Engineer: The target is a WRKY domain-containing protein from Mesangiospermae, possibly a single domain of it.

Target sequence: MDPGHRISFRARSAVEVIDDGYKWRKYGKKSVKDSPNPRNYYRCSTEGCMVKKRVQRDCEDPSYVITTYDGVHNHLRPGVHLLPPP

Starting antibody Fv: VH: QVQLQESGPGLVKPSETLSLTCTVSGYSISYGGYWGWIRQPPGKGLEWIGSIFYDGDTNYNPSLKTRVTISVDTSKNQFSLKLSSVTAADTAVYYCARQHYFEFVSTGGTLTFLDIWGQGTMVTVSS VL: QSALTQPPSASGSPGQSVTISCTGTSSNIGRYNYVSWYQQHPGKAPKLMIYEKLFQPSGVPDRFSGSKSGNTASLTVSGLQAEDEADYYCSSHAGSGRLVFGGGTKLTVL

Analyst: All structures and binding effects here are computed predictions, not lab measurements.

Engineer: Characterise the binding outcome of F to L at VH position 53, numbering sequentially along each chain.

Analyst: Predicted binding is about unchanged. Leucine packs against target R12 in CDR-H2 as phenylalanine does. The pose shifts: VH Y34 loses its hydrogen bond to R12, while VH E103 gains one to target Y64. The starting design remains the running best.

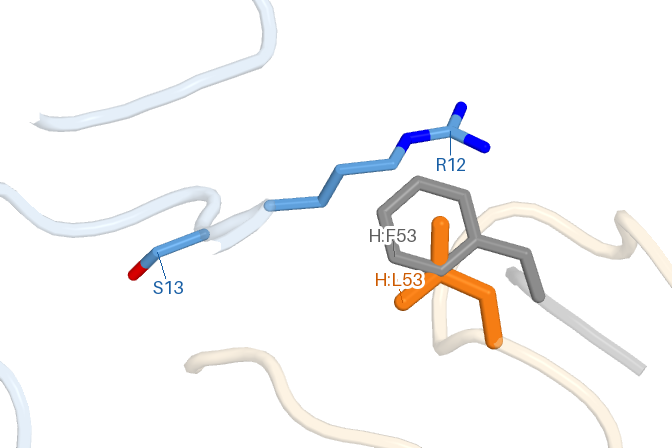
VH F to L at position 53 near target R12 and S13, with the old side chain gray, the new one orange and target residues blue. The close-ups each come from a single predicted structure, whose polar contacts are dashed; only those that persist from model to model count as bonds in the text.

Engineer: Should F to I at VL position 55 be avoided?

Analyst: Not necessarily; it's predicted to be neutral. This CDR-L2 residue trades packing on target P84 and P85 for packing on L83, one nonpolar contact for another. It isn't kept.

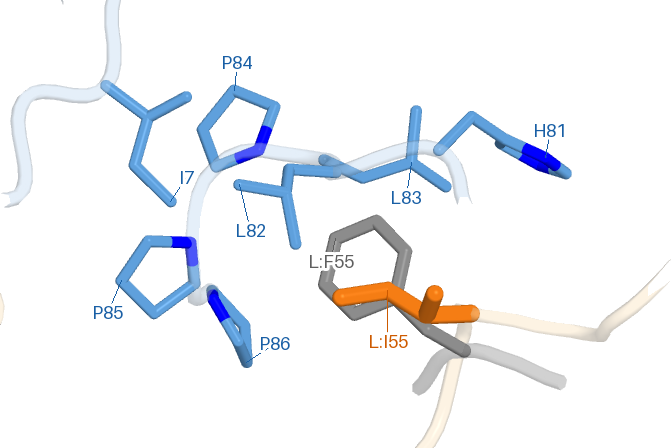
VL F to I at position 55, with target I7 and H81 through P86.

Engineer: I'm thinking about V to I at VH position 105. Worth it?

Analyst: Probably, yes. A gain in binding is predicted. This CDR-H3 residue keeps its backbone pairing with target S8 and its packing on S8 and F9, and now reaches I66, plausibly through the extra carbon. VH E103 also gains packing on target R10 and a hydrogen bond to Y64. This becomes the running best.

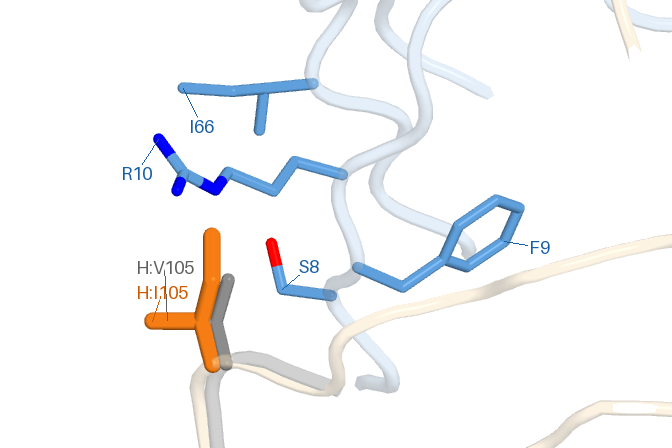
VH V to I at position 105, with target S8, F9, R10 and I66.

Engineer: What's the outcome of F to L at VH position 53 with S to D at VH position 106?

Analyst: Little change in predicted binding, so neither is kept. VH L53 still rests on target R12, but the pose shifts and VH Y34 again loses its bond there. Serine at VH 106 only grazes target S8; aspartate grazes R6, I7 and S8 without forming a salt bridge.

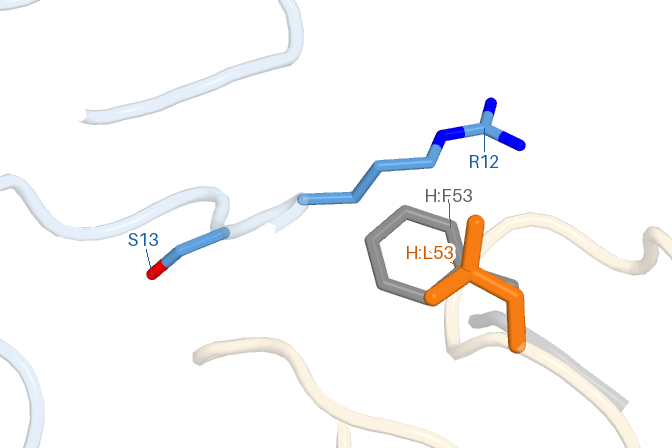
VH F to L at position 53, beside target R12 and S13.

Engineer: Should I avoid Y to F at VH position 31 with I to N at VH position 105?

Analyst: Yes, predicted binding drops. In a shifted pose, VH F31 in CDR-H1 retains tyrosine's backbone bonds and its packing on target V15. VH N105 hydrogen-bonds to target S8, but gives up the backbone pairing and the packing on F9 and I66. A polar group on that nonpolar patch is the likelier culprit, though it isn't tested alone.

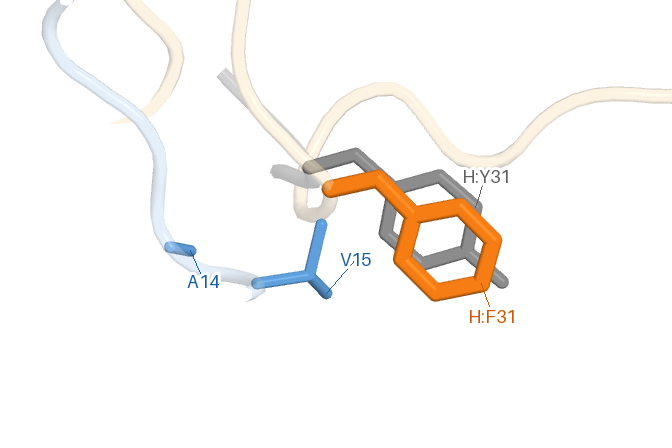
VH Y to F at position 31, with target A14 and V15.

Engineer: Is Y to S at VH position 31 worthwhile, together with F to L at VH position 53?

Analyst: Not for binding; no real change is expected. VH S31 loses the backbone bonds to target S13 and A14 and the packing on V15, while VH L53 stays on R12. The pose shifts, and new packing, VH E103 on target Y64 and VL F55 on target Y69, may compensate. Neither change is kept.

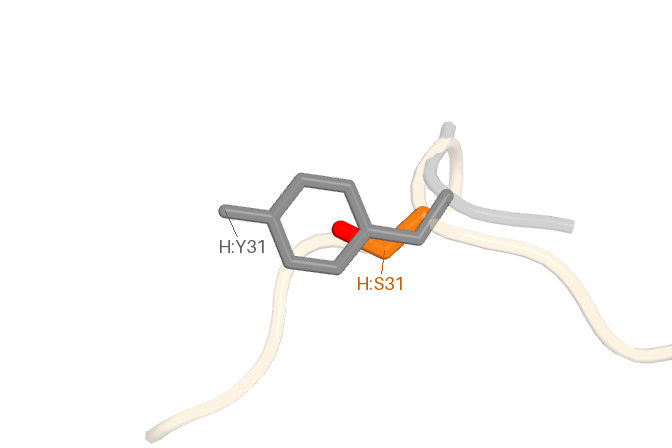
VH Y to S at position 31, with the old binder laid onto the new pose and no target residue close enough to draw.

Engineer: Characterise R to Q at VH position 98 with F to L at VH position 102.

Analyst: Improved binding is predicted. Arginine at VH 98 only brushes target D19, whereas glutamine packs on L82. At VH 102, leucine keeps target F9 and exchanges A11 for L83 and P84. As the pose shifts, VH Y27 gains target L82 and VH F113 gains P84. Closer engagement of that hydrophobic tail may explain the gain. Both changes enter the running best.

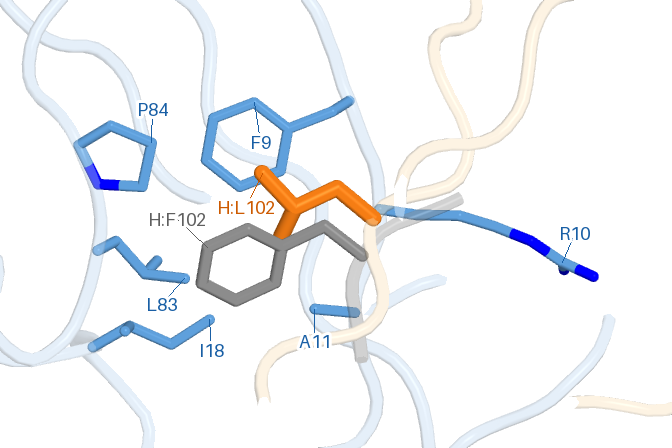
VH F to L at position 102, with target F9, R10, A11, I18, L83 and P84.

Engineer: Should Y to L at VH position 27 with L to W at VH position 102 be avoided?

Analyst: Yes, modelled binding falls. VH 27 loses target L82, and VH W102 holds F9 but loses L83 and P84. The pose shifts, and VL Y51 also loses contacts with target P84 and P85. Either change could be loosening the hold on the tail.

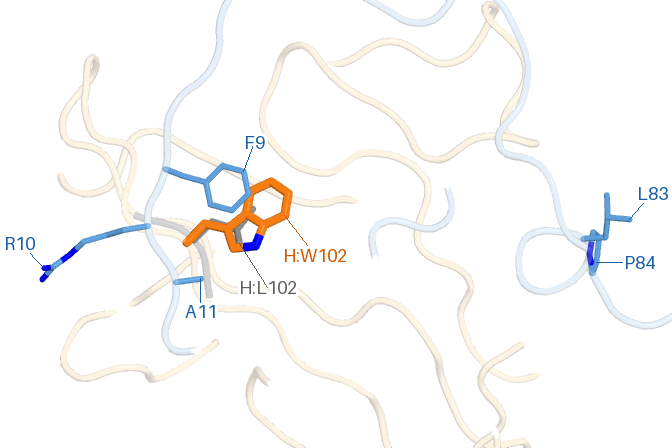
VH L to W at position 102, with target F9, R10, A11, L83 and P84.

Engineer: How about F to Y at VH position 53 with F to N at VL position 55?

Analyst: No gain or loss is expected. In a shifted pose, VH Y53 stays on target R12 and adds a hydrogen bond to the S13 backbone. VL F55 packs on target I7 and P86 in the running best, and asparagine loses both. The effects may cancel, and neither is kept.

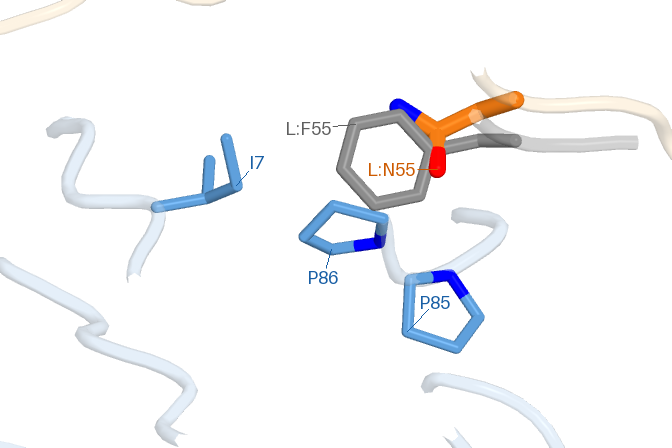
VL F to N at position 55, with target I7, P85 and P86.

Engineer: What comes of S to G at VH position 30 with I to Y at VH position 105?

Analyst: Impaired binding is predicted. VH 30 only skims target A14 either way. VH Y105 keeps all of isoleucine's contacts and adds target R10, so the contacts don't explain the drop. The ring may fit poorly, or glycine may loosen CDR-H1.

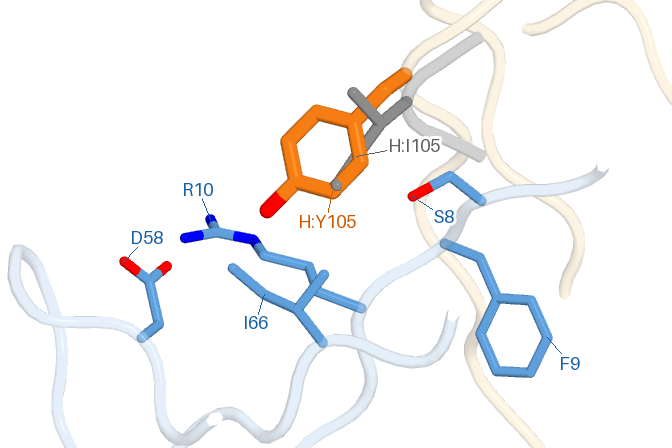
VH I to Y at position 105, with target S8, F9, R10, D58 and I66.

Engineer: Should Y to V at VL position 51 be avoided?

Analyst: Yes, binding is computed to weaken. This framework tyrosine packs on target P84 and P85 and hydrogen-bonds to the P85 backbone. Valine makes no lasting contact, and VH L102 loses target L83. Aromatic rings stack well on prolines, and valine is probably too short to substitute.

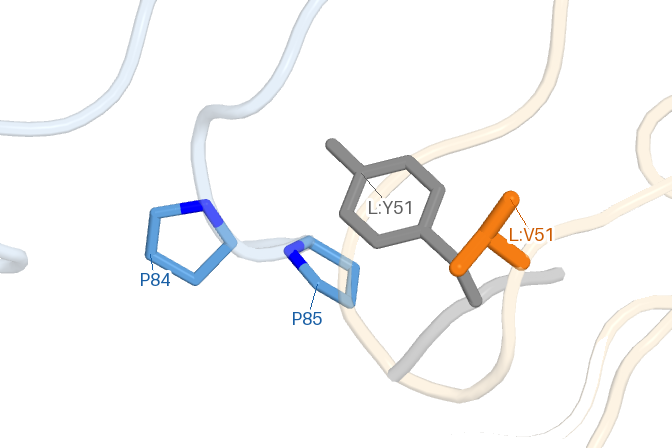
VL Y to V at position 51, with target P84 and P85.

Engineer: Is S to Q at VL position 58 worth it?

Analyst: Not for binding, which is predicted to hold level. Like serine, glutamine packs on target R77 and hydrogen-bonds to its backbone, although VL Y51 loses its bond to target P85. Serine stays.

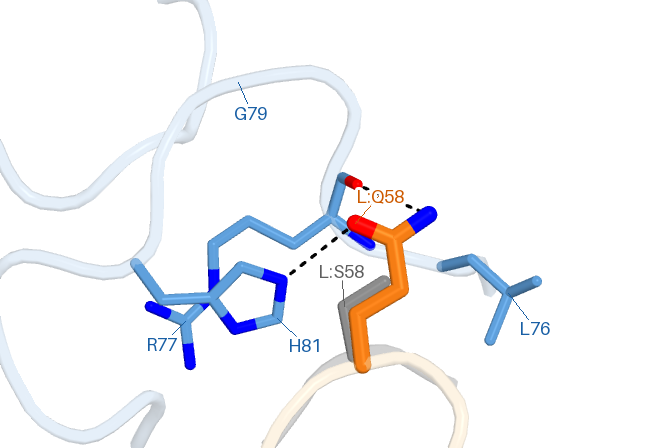
VL S to Q at position 58, with target L76, R77, G79 and H81.

Engineer: Characterise L to I at VH position 102 with S to A at VL position 58.

Analyst: Weaker binding is predicted. VH I102 touches the same target F9, L83 and P84 as leucine. VL A58, lacking a hydroxyl, loses the bond to target R77 and scarcely reaches it, and VL Y51 loses its bond to target P85. The missing R77 bond or isoleucine's different branching could be responsible.

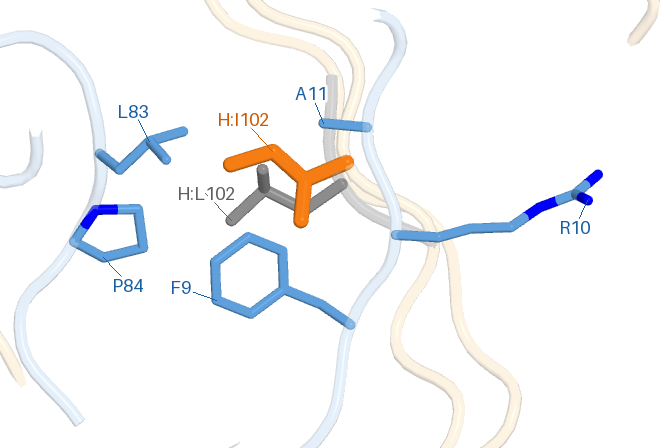
VH L to I at position 102, with target F9, R10, A11, L83 and P84.

Engineer: Should I steer clear of L to M at VH position 102 with Y to I at VL position 51?

Analyst: Yes, predicted binding declines. VH M102 retains leucine's partners, but VL I51 loses target P84 and P85. VH E103 also loses target Y64, and VH I105 loses F9. The drop echoes valine at VL 51, though methionine may contribute.

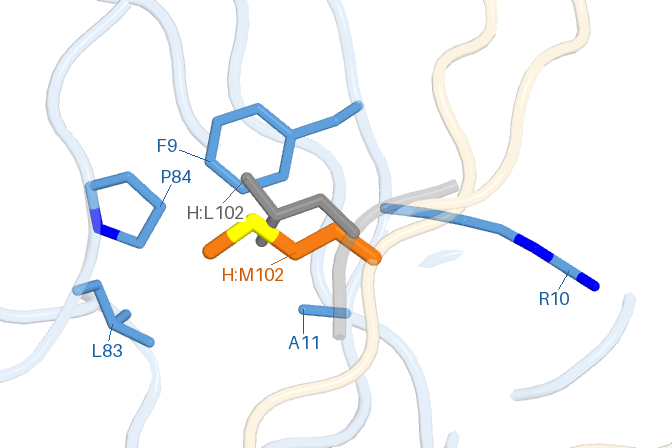
VH L to M at position 102, with target F9, R10, A11, L83 and P84.

Engineer: I'm considering F to Y at VH position 53 with I to T at VH position 116. Worth it?

Analyst: Not for binding; it's expected to stay similar. VH Y53 again adds the bond to the target S13 backbone, while the smaller VH T116 gives up packing on target H81. They may offset each other, and the running best stands.

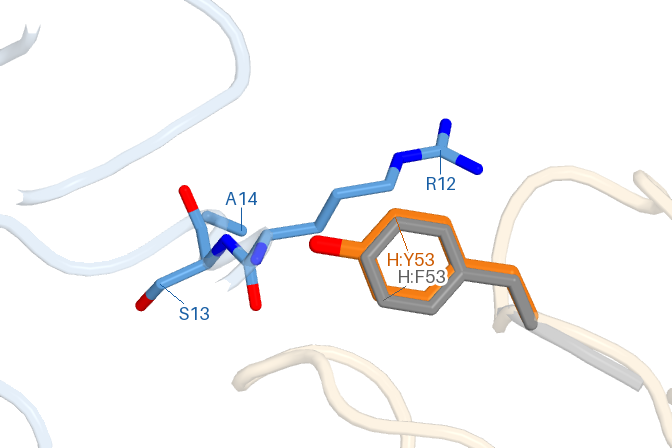
VH F to Y at position 53, with target R12, S13 and A14.

Engineer: And the outcome of L back to F at VH position 102?

Analyst: Predicted binding is impaired. Phenylalanine keeps target F9, L83 and P84 and adds A11, so the contacts don't account for it. This variant does isolate the position: with VH Q98 present, leucine is preferred, perhaps for its shape.

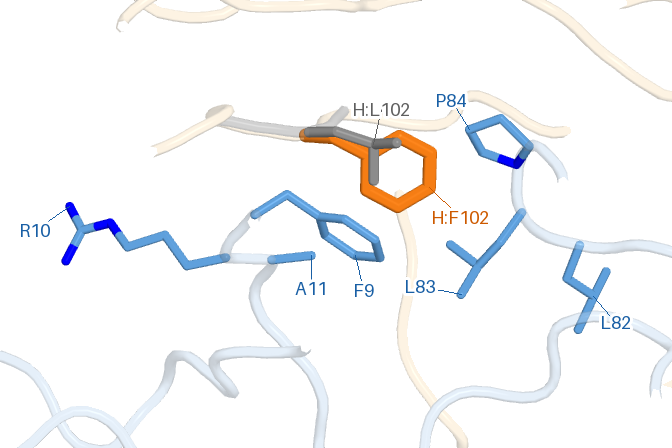
VH L to F at position 102, with target F9, R10, A11 and L82 through P84.

Engineer: Should Y to F at VL position 51 be avoided?

Analyst: Not necessarily; it's modelled as neutral. Yet phenylalanine loses steady contact with target P84 and P85, and VH L102 loses L83, just as with valine. Those losses alone therefore can't explain valine's drop. The ring itself seems to matter, perhaps by supporting neighbouring loops. Tyrosine stays.

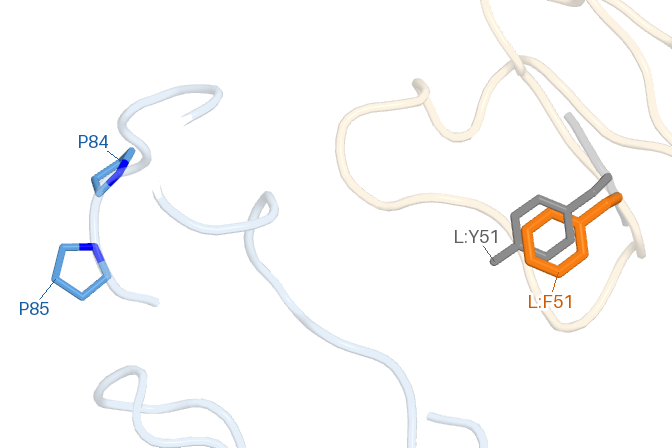
VL Y to F at position 51, with target P84 and P85.

Engineer: Is F to Y at VH position 53 worth pairing with F to G at VL position 55?

Analyst: Probably, yes. Stronger binding is predicted. VH Y53 packs on target R12 and bonds to the S13 backbone, while VL G55 gives up target I7 and P86. VH Y31 gains backbone pairing with target V15, VH Y34 packs on R12, and VH I105 trades I66 for R10. Tyrosine's other pairings are neutral, so glycine may help, perhaps by letting CDR-L2 settle, but neither change is isolated. This becomes the running best.

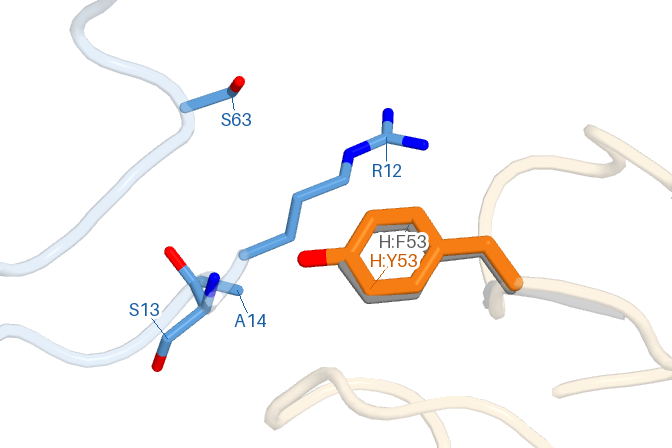
VH F to Y at position 53, with target R12, S13, A14 and S63.

Engineer: Which design is best overall?

Analyst: That one. It carries F to Y at position 53, R to Q at 98, F to L at 102 and V to I at 105 in VH, plus F to G at position 55 in VL. It is predicted to bind far better than the start, with moderate confidence in the interface.

Final design: VH: QVQLQESGPGLVKPSETLSLTCTVSGYSISYGGYWGWIRQPPGKGLEWIGSIYYDGDTNYNPSLKTRVTISVDTSKNQFSLKLSSVTAADTAVYYCAQQHYLEFISTGGTLTFLDIWGQGTMVTVSS VL: QSALTQPPSASGSPGQSVTISCTGTSSNIGRYNYVSWYQQHPGKAPKLMIYEKLGQPSGVPDRFSGSKSGNTASLTVSGLQAEDEADYYCSSHAGSGRLVFGGGTKLTVL

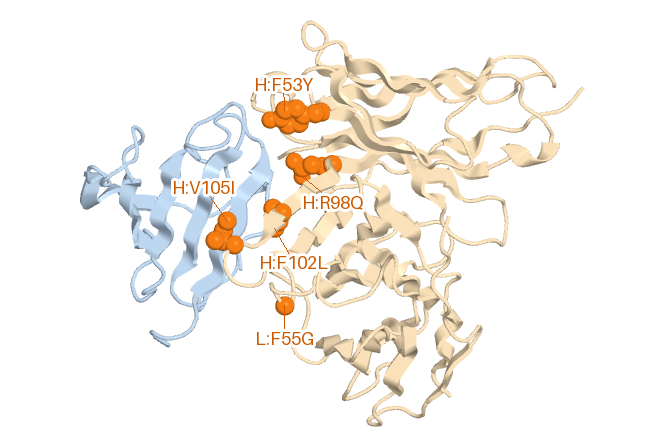
The final complex, with the target pale blue, the binder pale orange and side chains that differ from the start as orange spheres.

Engineer: What does this target want from a binder?

Analyst: Along the target strand from I7 to R12, the predictions favor backbone pairing through VH E103 and I105, with hydrophobic VH L102, F104 and I105 covering F9. They favor acids at the arginines: VH E103 for target R10, and VH D55 and D57 for R12, though these are never varied. VH Y34 and Y53 also pack on R12.

On the target's tail, the favored design sets VH Y27, Q98, H100, L102 and F113 against L82 through P84. It has an aromatic at VL 51, a hydrogen-bonding residue at VL 58 for target R77, and glycine at VL 55, with VL L54 covering target I7 and P86.

The predictions argue against phenylalanine at VH 102 and valine at VL 51. Paired changes also cast doubt on asparagine or tyrosine at VH 105; tryptophan, isoleucine or methionine at VH 102; leucine at VH 27; isoleucine at VL 51; and alanine at VL 58. A bigger side chain with more contacts is no guarantee of better predicted binding.